# Mutating an antibody Fv against GroES

The target was the bacterial co-chaperonin GroES: MKIRPLHDRVIIKRKEAESKSAGGIVLTGSAAGKSTRGKVLAVGNGRILDNGETKPLDVKIGDIVIFNDGYGVKVEKIDNDEVLIMSESDILAIVEK

The starting Fv, numbered sequentially along each chain: VH: QVQLVQSGAEVKKPGSSVKVSCKASGGSVSELGISWVRQAPGQGLEWMGWIFPKYNLKNYAQKFQGRVIITADESSNTAYMELNSLKSEDTAVYYCAKANDDGGRFYLLLLDSPLDIWGQGTMVTVSS VL: DIVLTQTPLSLPVSLGDQASISCRSSQSIKDVFGHDTLHWYLQKPGQSPKLLIYKVSNRYSGVPDRFSGSGSGTDFTLKISRVEAEDLGVYFCSQSNDDYPGTFGAGTKLELK

A model of the two together, with the target as the first chain:
Amino acid sequence: MKIRPLHDRVIIKRKEAESKSAGGIVLTGSAAGKSTRGKVLAVGNGRILDNGETKPLDVKIGDIVIFNDGYGVKVEKIDNDEVLIMSESDILAIVEK
Amino acid sequence: QVQLVQSGAEVKKPGSSVKVSCKASGGSVSELGISWVRQAPGQGLEWMGWIFPKYNLKNYAQKFQGRVIITADESSNTAYMELNSLKSEDTAVYYCAKANDDGGRFYLLLLDSPLDIWGQGTMVTVSS
Amino acid sequence: DIVLTQTPLSLPVSLGDQASISCRSSQSIKDVFGHDTLHWYLQKPGQSPKLLIYKVSNRYSGVPDRFSGSGSGTDFTLKISRVEAEDLGVYFCSQSNDDYPGTFGAGTKLELK
Repeated sequence: MKIRPLHDRVIIKRKEAESKSAGGIVLTGSAAGKSTRGKVLAVGNGRILDNGETKPLDVKIGDIVIFNDGYGVKVEKIDNDEVLIMSESDILAIVEK
Repeated sequence: QVQLVQSGAEVKKPGSSVKVSCKASGGSVSELGISWVRQAPGQGLEWMGWIFPKYNLKNYAQKFQGRVIITADESSNTAYMELNSLKSEDTAVYYCAKANDDGGRFYLLLLDSPLDIWGQGTMVTVSS
Repeated sequence: DIVLTQTPLSLPVSLGDQASISCRSSQSIKDVFGHDTLHWYLQKPGQSPKLLIYKVSNRYSGVPDRFSGSGSGTDFTLKISRVEAEDLGVYFCSQSNDDYPGTFGAGTKLELK
């Protein structure tokens, strides 16, 4: 069974948040609800424009992204694996090598 | 069942290029993850790169970056590997192989997949 | 790149022997869900490689149950419980971690004494 997001949605595996500073101190509160990192598991076919054409996503499978973990991000559990489903607009940046 | 049939053996001079074809049957090349792996005489396997046309994804091993071009042509149902600026150490059997798409929930997991169907190999000899 | 180190490089056996081949990775080969992406192939003389075991311990279709894989972390093993003549050839481990390019071990030649 493959799971495909619709339109401009993406499915993301949240990367483990780095919760420690260089000295091993757990960082809390300051990044809560603003941005986090994830790996793109699947991408939709694109957003349907007013003229009926489909605009493909700029995000690709395998990308590491920084996203806004807000209300519109859906958490789903699939075979004991937790994934996030969001629209492309919730993705703030692609981490390039 | 998918089958991969490769083009015939080639003899090339140093500095030239080779383009090996890998024709798929029993499936569409655009739906497959195709890797290219080579094996020098008497040596082990060396991954060169892969293509997954459906997602417009490619990746090349760093050793071959800048010399290898991997493409797929949906109309002929054929994947290609072109290796430029050939040297004698490029003498090898070149294989195409398909990623196993069994059991993954997400398309990313096809990138993690083993190679389950292999072409017969194409011997490329580079000699002056 | 992730280096896979196979030992031994040559394994002389008699038919009916148990054989064991080690593959060690230079670093973690887990996928994004934490599963080890270690695979085993057999290349018989004059043939293309064939998939035997994928993701550590899963036998590929048609592979006899005398083949088994195990391991975790960076240390993996392929075992053959009773070597048959059709098992002779070169065994390769490989990894296909989604953060790194795929790599192969150098191979282990299983041959008659």

All structures and outcomes were computed rather than measured, so read every binding effect as a prediction.

## Heavy R105P

The heavy R105P mutation boosted predicted affinity. In CDR-H3, arginine had formed a salt bridge with target D79 and a backbone hydrogen bond with I3. Proline gave up the bridge, kept the bond and nestled against target I3, I78 and D79, suggesting that nonpolar contact was worth more here than charge. This mutant became the reference for further mutations.

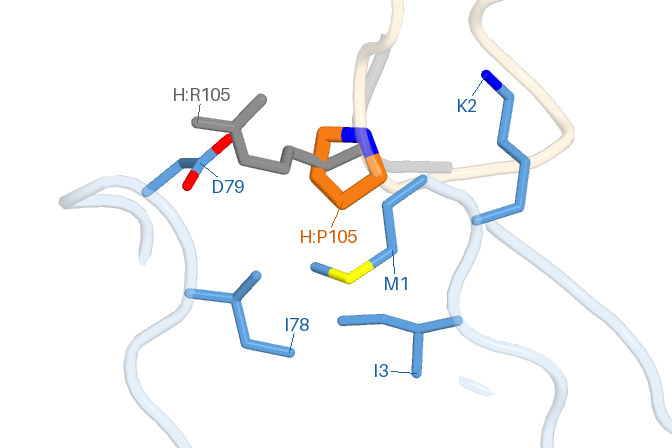
Heavy R105P, with the old side chain gray, the new one orange, and target M1, K2, I3, I78 and D79 blue. Dashes in these pictures mark polar contacts in a single prediction; only those that persist from model to model count as bonds in the text.

## Heavy G103E+F106D+L110I

The heavy G103E+F106D+L110I variant's predicted affinity decreased sharply. In the reference, heavy F106 lay against target I11, L41, I78 and V83, while the other two positions sat by target K2. The mutant could not be placed reliably. A charge on that greasy patch was a plausible cause, though it was not tested alone.

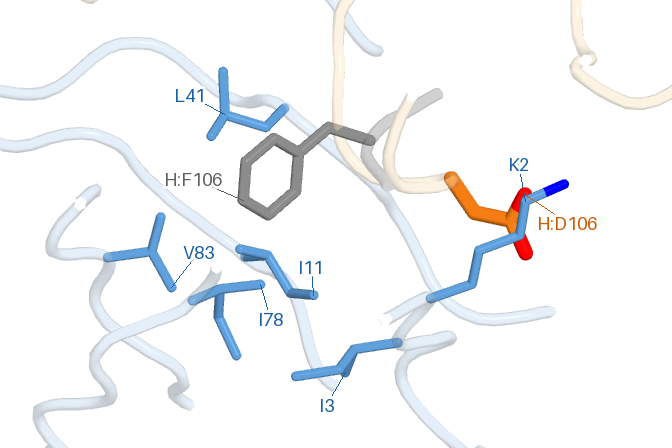
Heavy F106D with target I3, I11, L41, I78 and V83.

## Light D99N

Light D99N left the Fv about as good a predicted binder. This CDR-L3 residue traded its salt bridge to target K39 for a hydrogen bond, so a neutral polar group apparently sufficed. The reference kept its aspartate.

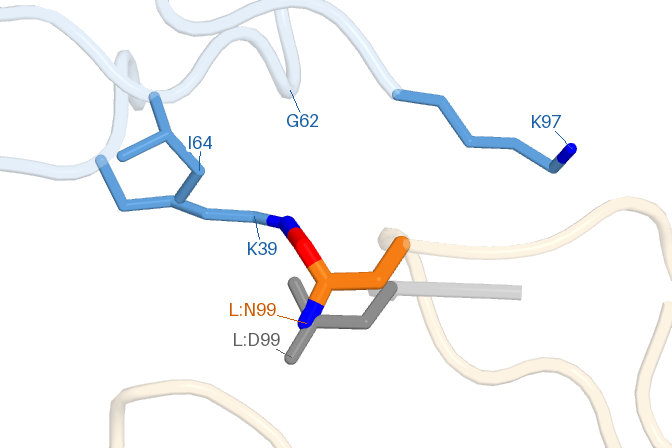
Light D99N with target K39, G62, I64 and K97.

## Heavy G104K

Heavy G104K was predicted to underperform the reference badly. Glycine's backbone hydrogen bond to target K2 disappeared and the pose shifted, separating heavy P105 from target I3 and D79, and heavy F106 from target I78. A long, positive side chain probably fitted poorly beside the target's lysine.

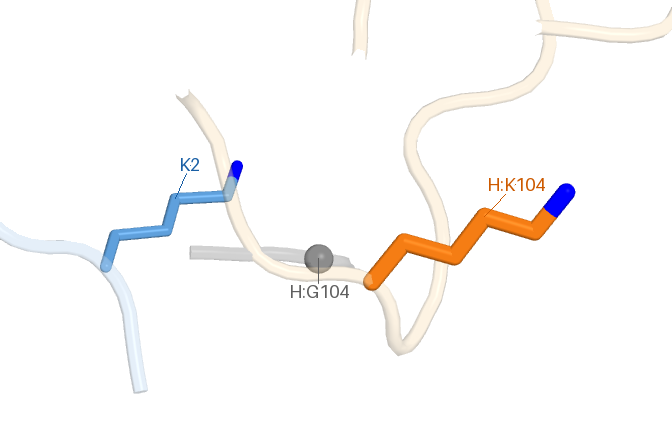
Heavy G104K with target K2.

## Heavy L57V+F106Y+L111F

The heavy L57V+F106Y+L111F mutations severely compromised predicted affinity. Valine loosened contact with target I61 while phenylalanine tightened it, and tyrosine lost target I11. Heavy L108 also lost its backbone bond to target L41. Tyrosine's hydroxyl may have disturbed the nonpolar patch, but any of the mutations could have contributed.

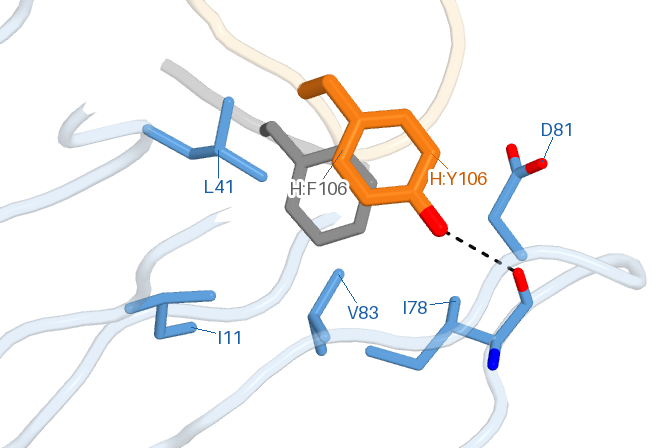
Heavy F106Y with target I11, L41, I78, D81 and V83.

## Heavy F106T

The heavy F106T variant's computed affinity fell steeply. Threonine reached target I11 but not L41, I78 or V83, and the backbone bonds from heavy G104 and P105 to target K2 and I3 vanished. The ring seemed both to cover the patch and to hold the neighboring loop in place.

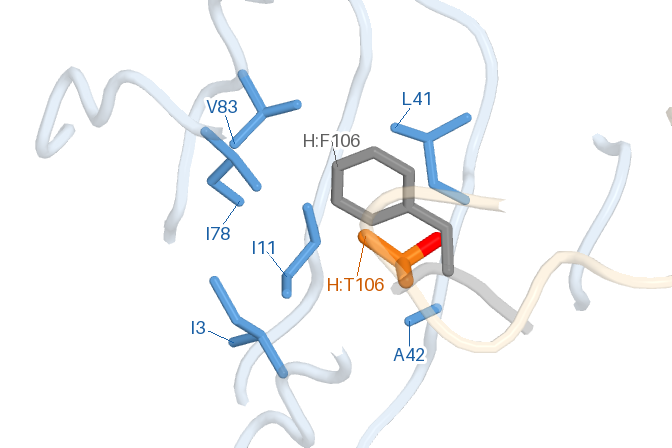
Heavy F106T with target I3, I11, L41, I78 and V83.

## Heavy G104S+Y107P + light Y60F

Heavy G104S+Y107P + light Y60F left predicted binding about equally strong. Serine preserved the backbone bond to target K2. Proline stayed against target A42 and I61 but shed tyrosine's contacts with K2 and R4 and its backbone bond to L41. Light position 60, in CDR-L2, made no lasting contact either way. None of these was adopted here.

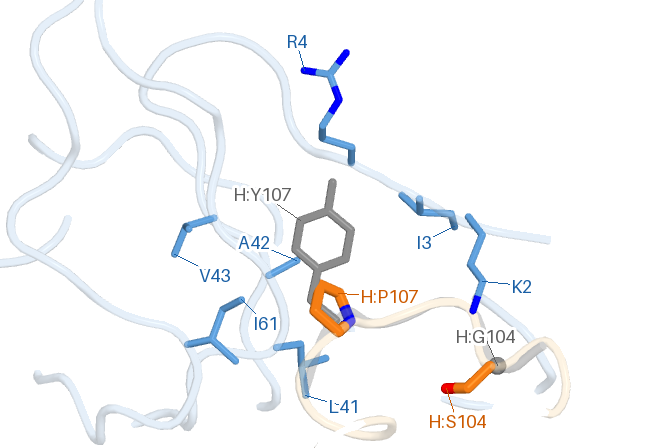
Heavy Y107P and G104S with target K2, R4, L41, A42 and I61.

## Heavy Y107P+L108S

Heavy Y107P+L108S outperformed the reference in the predictions and replaced it. Proline again rested on target A42 and I61. Serine dropped leucine's contacts with target K39 and I61 but kept the backbone bond to L41. Some contact with target K2 and I3 was lost, while heavy L111 settled against target I61 and light D99 gained a salt bridge to target K15. The pair may have reseated the loop, though neither mutation could be credited alone.

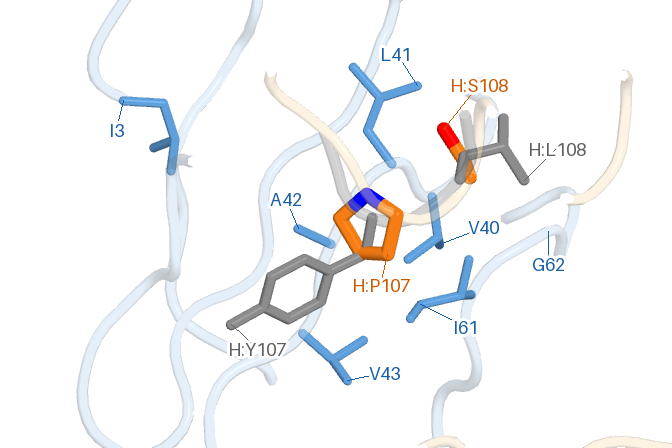
Heavy Y107P and L108S with target L41, A42, I61 and G62.

## Heavy G104V+S108A

The heavy G104V+S108A mutations compromised modeled affinity. Alanine engaged target L41 just as serine had, whereas valine lost the backbone bond to target K2. The salt bridge from heavy D101 to that lysine also broke. Despite some new nonpolar contacts elsewhere, these losses made the branched valine the likelier culprit.

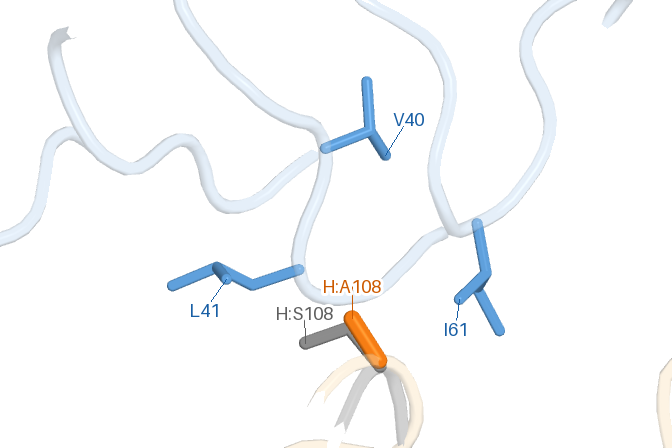
Heavy S108A with target V40, L41 and I61.

## Heavy S113G

The heavy S113G variant's predicted affinity decreased. Neither residue consistently touched the target, but heavy L111 lost target I61 while light D98 gained contact with target K39. Glycine may have loosened CDR-H3, although the contacts gave no clear explanation.

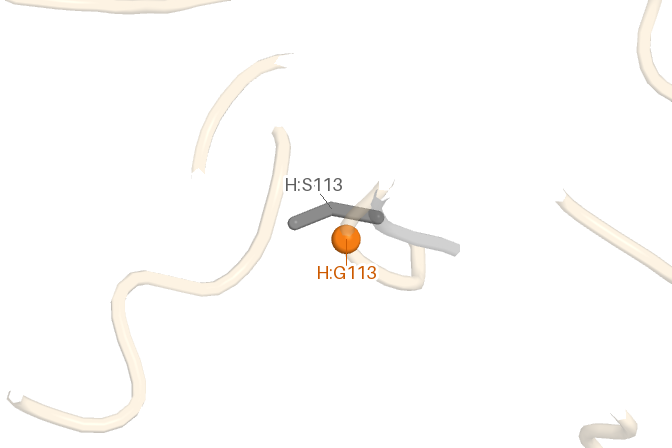
Heavy S113G, with no target residue close enough to draw.

## Heavy S28T

Heavy S28T left the Fv a comparable binder in the predictions and was not kept. This conservative CDR-H1 change lay away from the target.

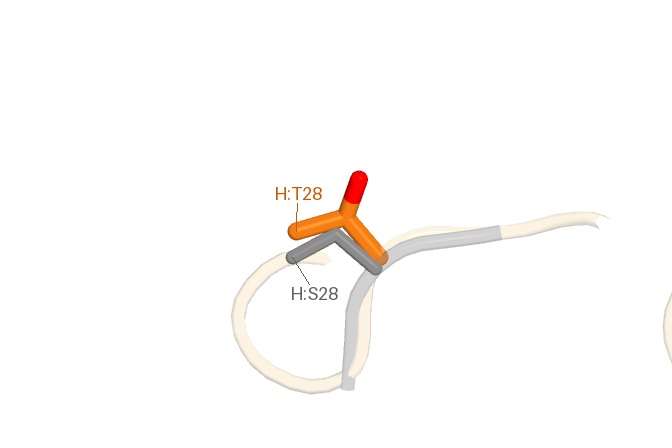
Heavy S28T, with no target residue in drawing range.

## Heavy F106G

Heavy F106G was predicted to fall far short of the reference. It removed the ring that had covered target I11, L41, I78 and V83, and no dependable binding arrangement emerged. This supported phenylalanine's role as a hydrophobic anchor.

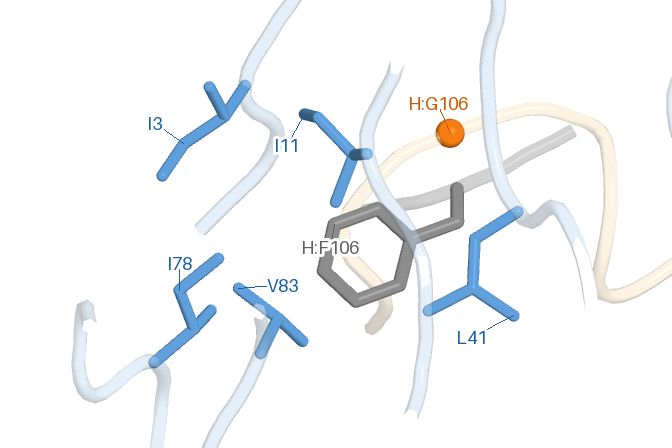
Heavy F106G with target I3, I11, L41, I78 and V83.

## Light D99E

The light D99E mutation spared predicted affinity. Aspartate had formed salt bridges with target K15 and K39, while the longer glutamate found no regular partner. Those bridges apparently added little, as is common for charges exposed to water. The reference stayed unchanged.

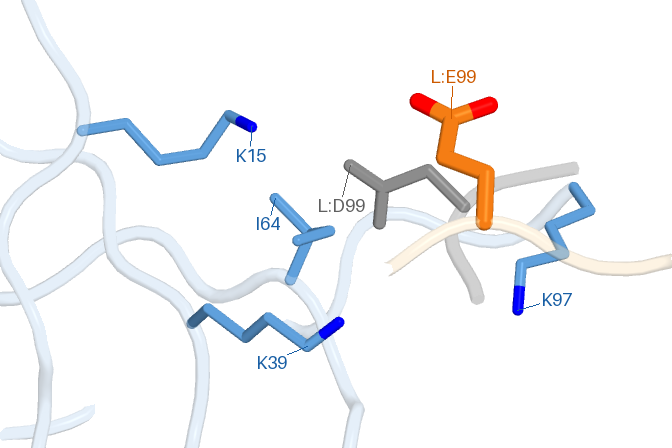
Light D99E with target K15, K39, I64 and K97.

## Heavy G33V

The heavy G33V variant's predicted affinity increased, making it the new reference. This CDR-H1 position had no persistent target contact before or after. However, heavy Y55 gained contact with target V43, and heavy S108 added a hydrogen bond to the backbone of target L41. Valine may have helped indirectly by bracing the loops.

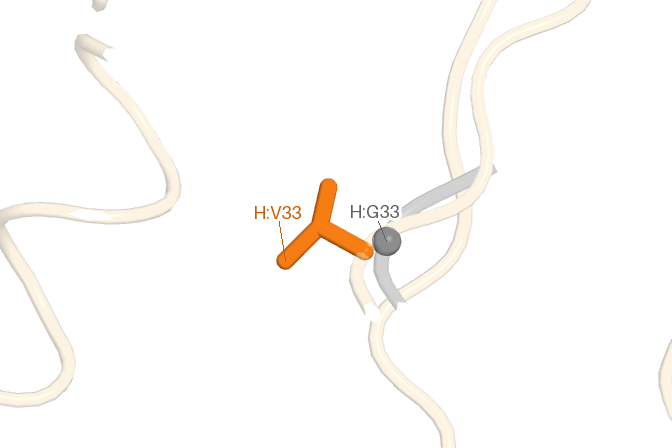
Heavy G33V, with no target residue near enough to show.

## Heavy E31D + light H35R

Heavy E31D + light H35R left the Fv with much the same expected affinity, and neither was kept. Heavy position 31 stayed off the interface. In CDR-L1, arginine formed a salt bridge with target D81 where histidine had made no stable contact, yet no net benefit appeared.

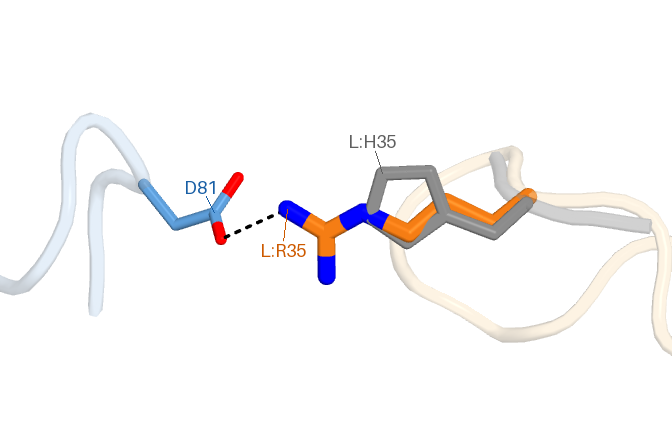
Light H35R with target D81.

## Heavy Y55D+G103A+G104R

Heavy Y55D+G103A+G104R trailed the reference by a wide predicted margin. Aspartate kept tyrosine's contact with target I61 but lost V43, and alanine no longer grazed target M1 and K2. Arginine lost the backbone bond to target K2, whose salt bridge with heavy D101 also broke. This echoed lysine and valine at heavy 104, although the blame could not be apportioned.

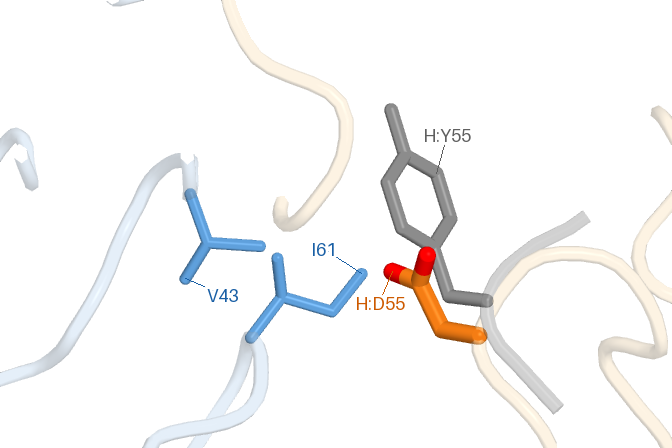
Heavy Y55D with target V43 and I61.

## Heavy L57N+K58T+S108F

The heavy L57N+K58T+S108F mutations boosted predicted affinity and were carried forward. In CDR-H2, asparagine exchanged leucine's contact with target K60 for a hydrogen bond to the backbone of I61, while heavy position 58 remained unengaged. Phenylalanine lost serine's extra hydrogen bond to target L41 but kept the backbone pairing and spread across K39, L41, I61 and G62. Either new interaction could have helped.

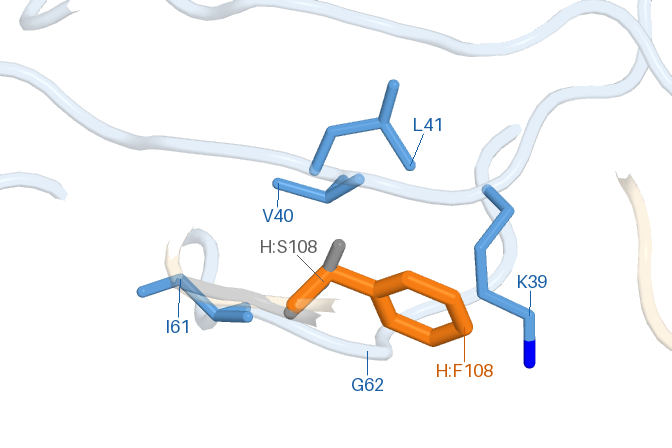
Heavy S108F with target K39, V40, L41, I61 and G62.

## The final design

That last mutant was the best overall, carrying heavy G33V+L57N+K58T+R105P+Y107P+L108F and the original light chain. It was predicted to bind far better than the start, with a confidently modeled interface.

Its sequence: VH: QVQLVQSGAEVKKPGSSVKVSCKASGGSVSELVISWVRQAPGQGLEWMGWIFPKYNNTNYAQKFQGRVIITADESSNTAYMELNSLKSEDTAVYYCAKANDDGGPFPFLLLDSPLDIWGQGTMVTVSS VL: DIVLTQTPLSLPVSLGDQASISCRSSQSIKDVFGHDTLHWYLQKPGQSPKLLIYKVSNRYSGVPDRFSGSGSGTDFTLKISRVEAEDLGVYFCSQSNDDYPGTFGAGTKLELK

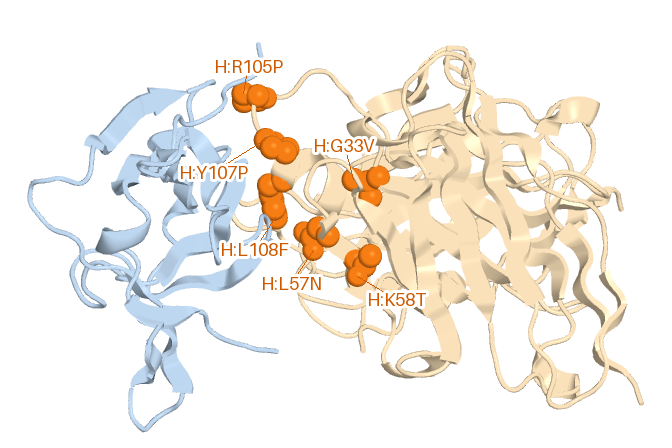
The final complex, with the target pale blue, the binder pale orange and the mutated side chains as orange spheres.

## What GroES wanted from a binder

Above all, the predictions favored phenylalanine at heavy 106, covering target I11, L41, I78 and V83. Around it they favored glycine at heavy 104, with serine apparently tolerated, and proline at heavy 105, their backbones bonding to target K2 and I3. Heavy 108 paired with the backbone of target L41 and accepted side chains as different as serine and phenylalanine.

Heavy Y55, N57, P107, F108 and L111 gathered around target I61, offering mostly nonpolar surface, though N57, P107 and F108 were favored only in combinations. Valine at heavy 33 seemed to help from behind the interface. Light V32 and F33 lay against target K13, and light D98 and D99 paired with target K39, but changing salt bridges at light 35 or 99 made little predicted difference.

The predictions argued against smaller or more polar residues at heavy 106, long or branched ones at heavy 104, and glycine at heavy 113. Overall, they favored nonpolar coverage and an intact CDR-H3 backbone pairing over extra salt bridges.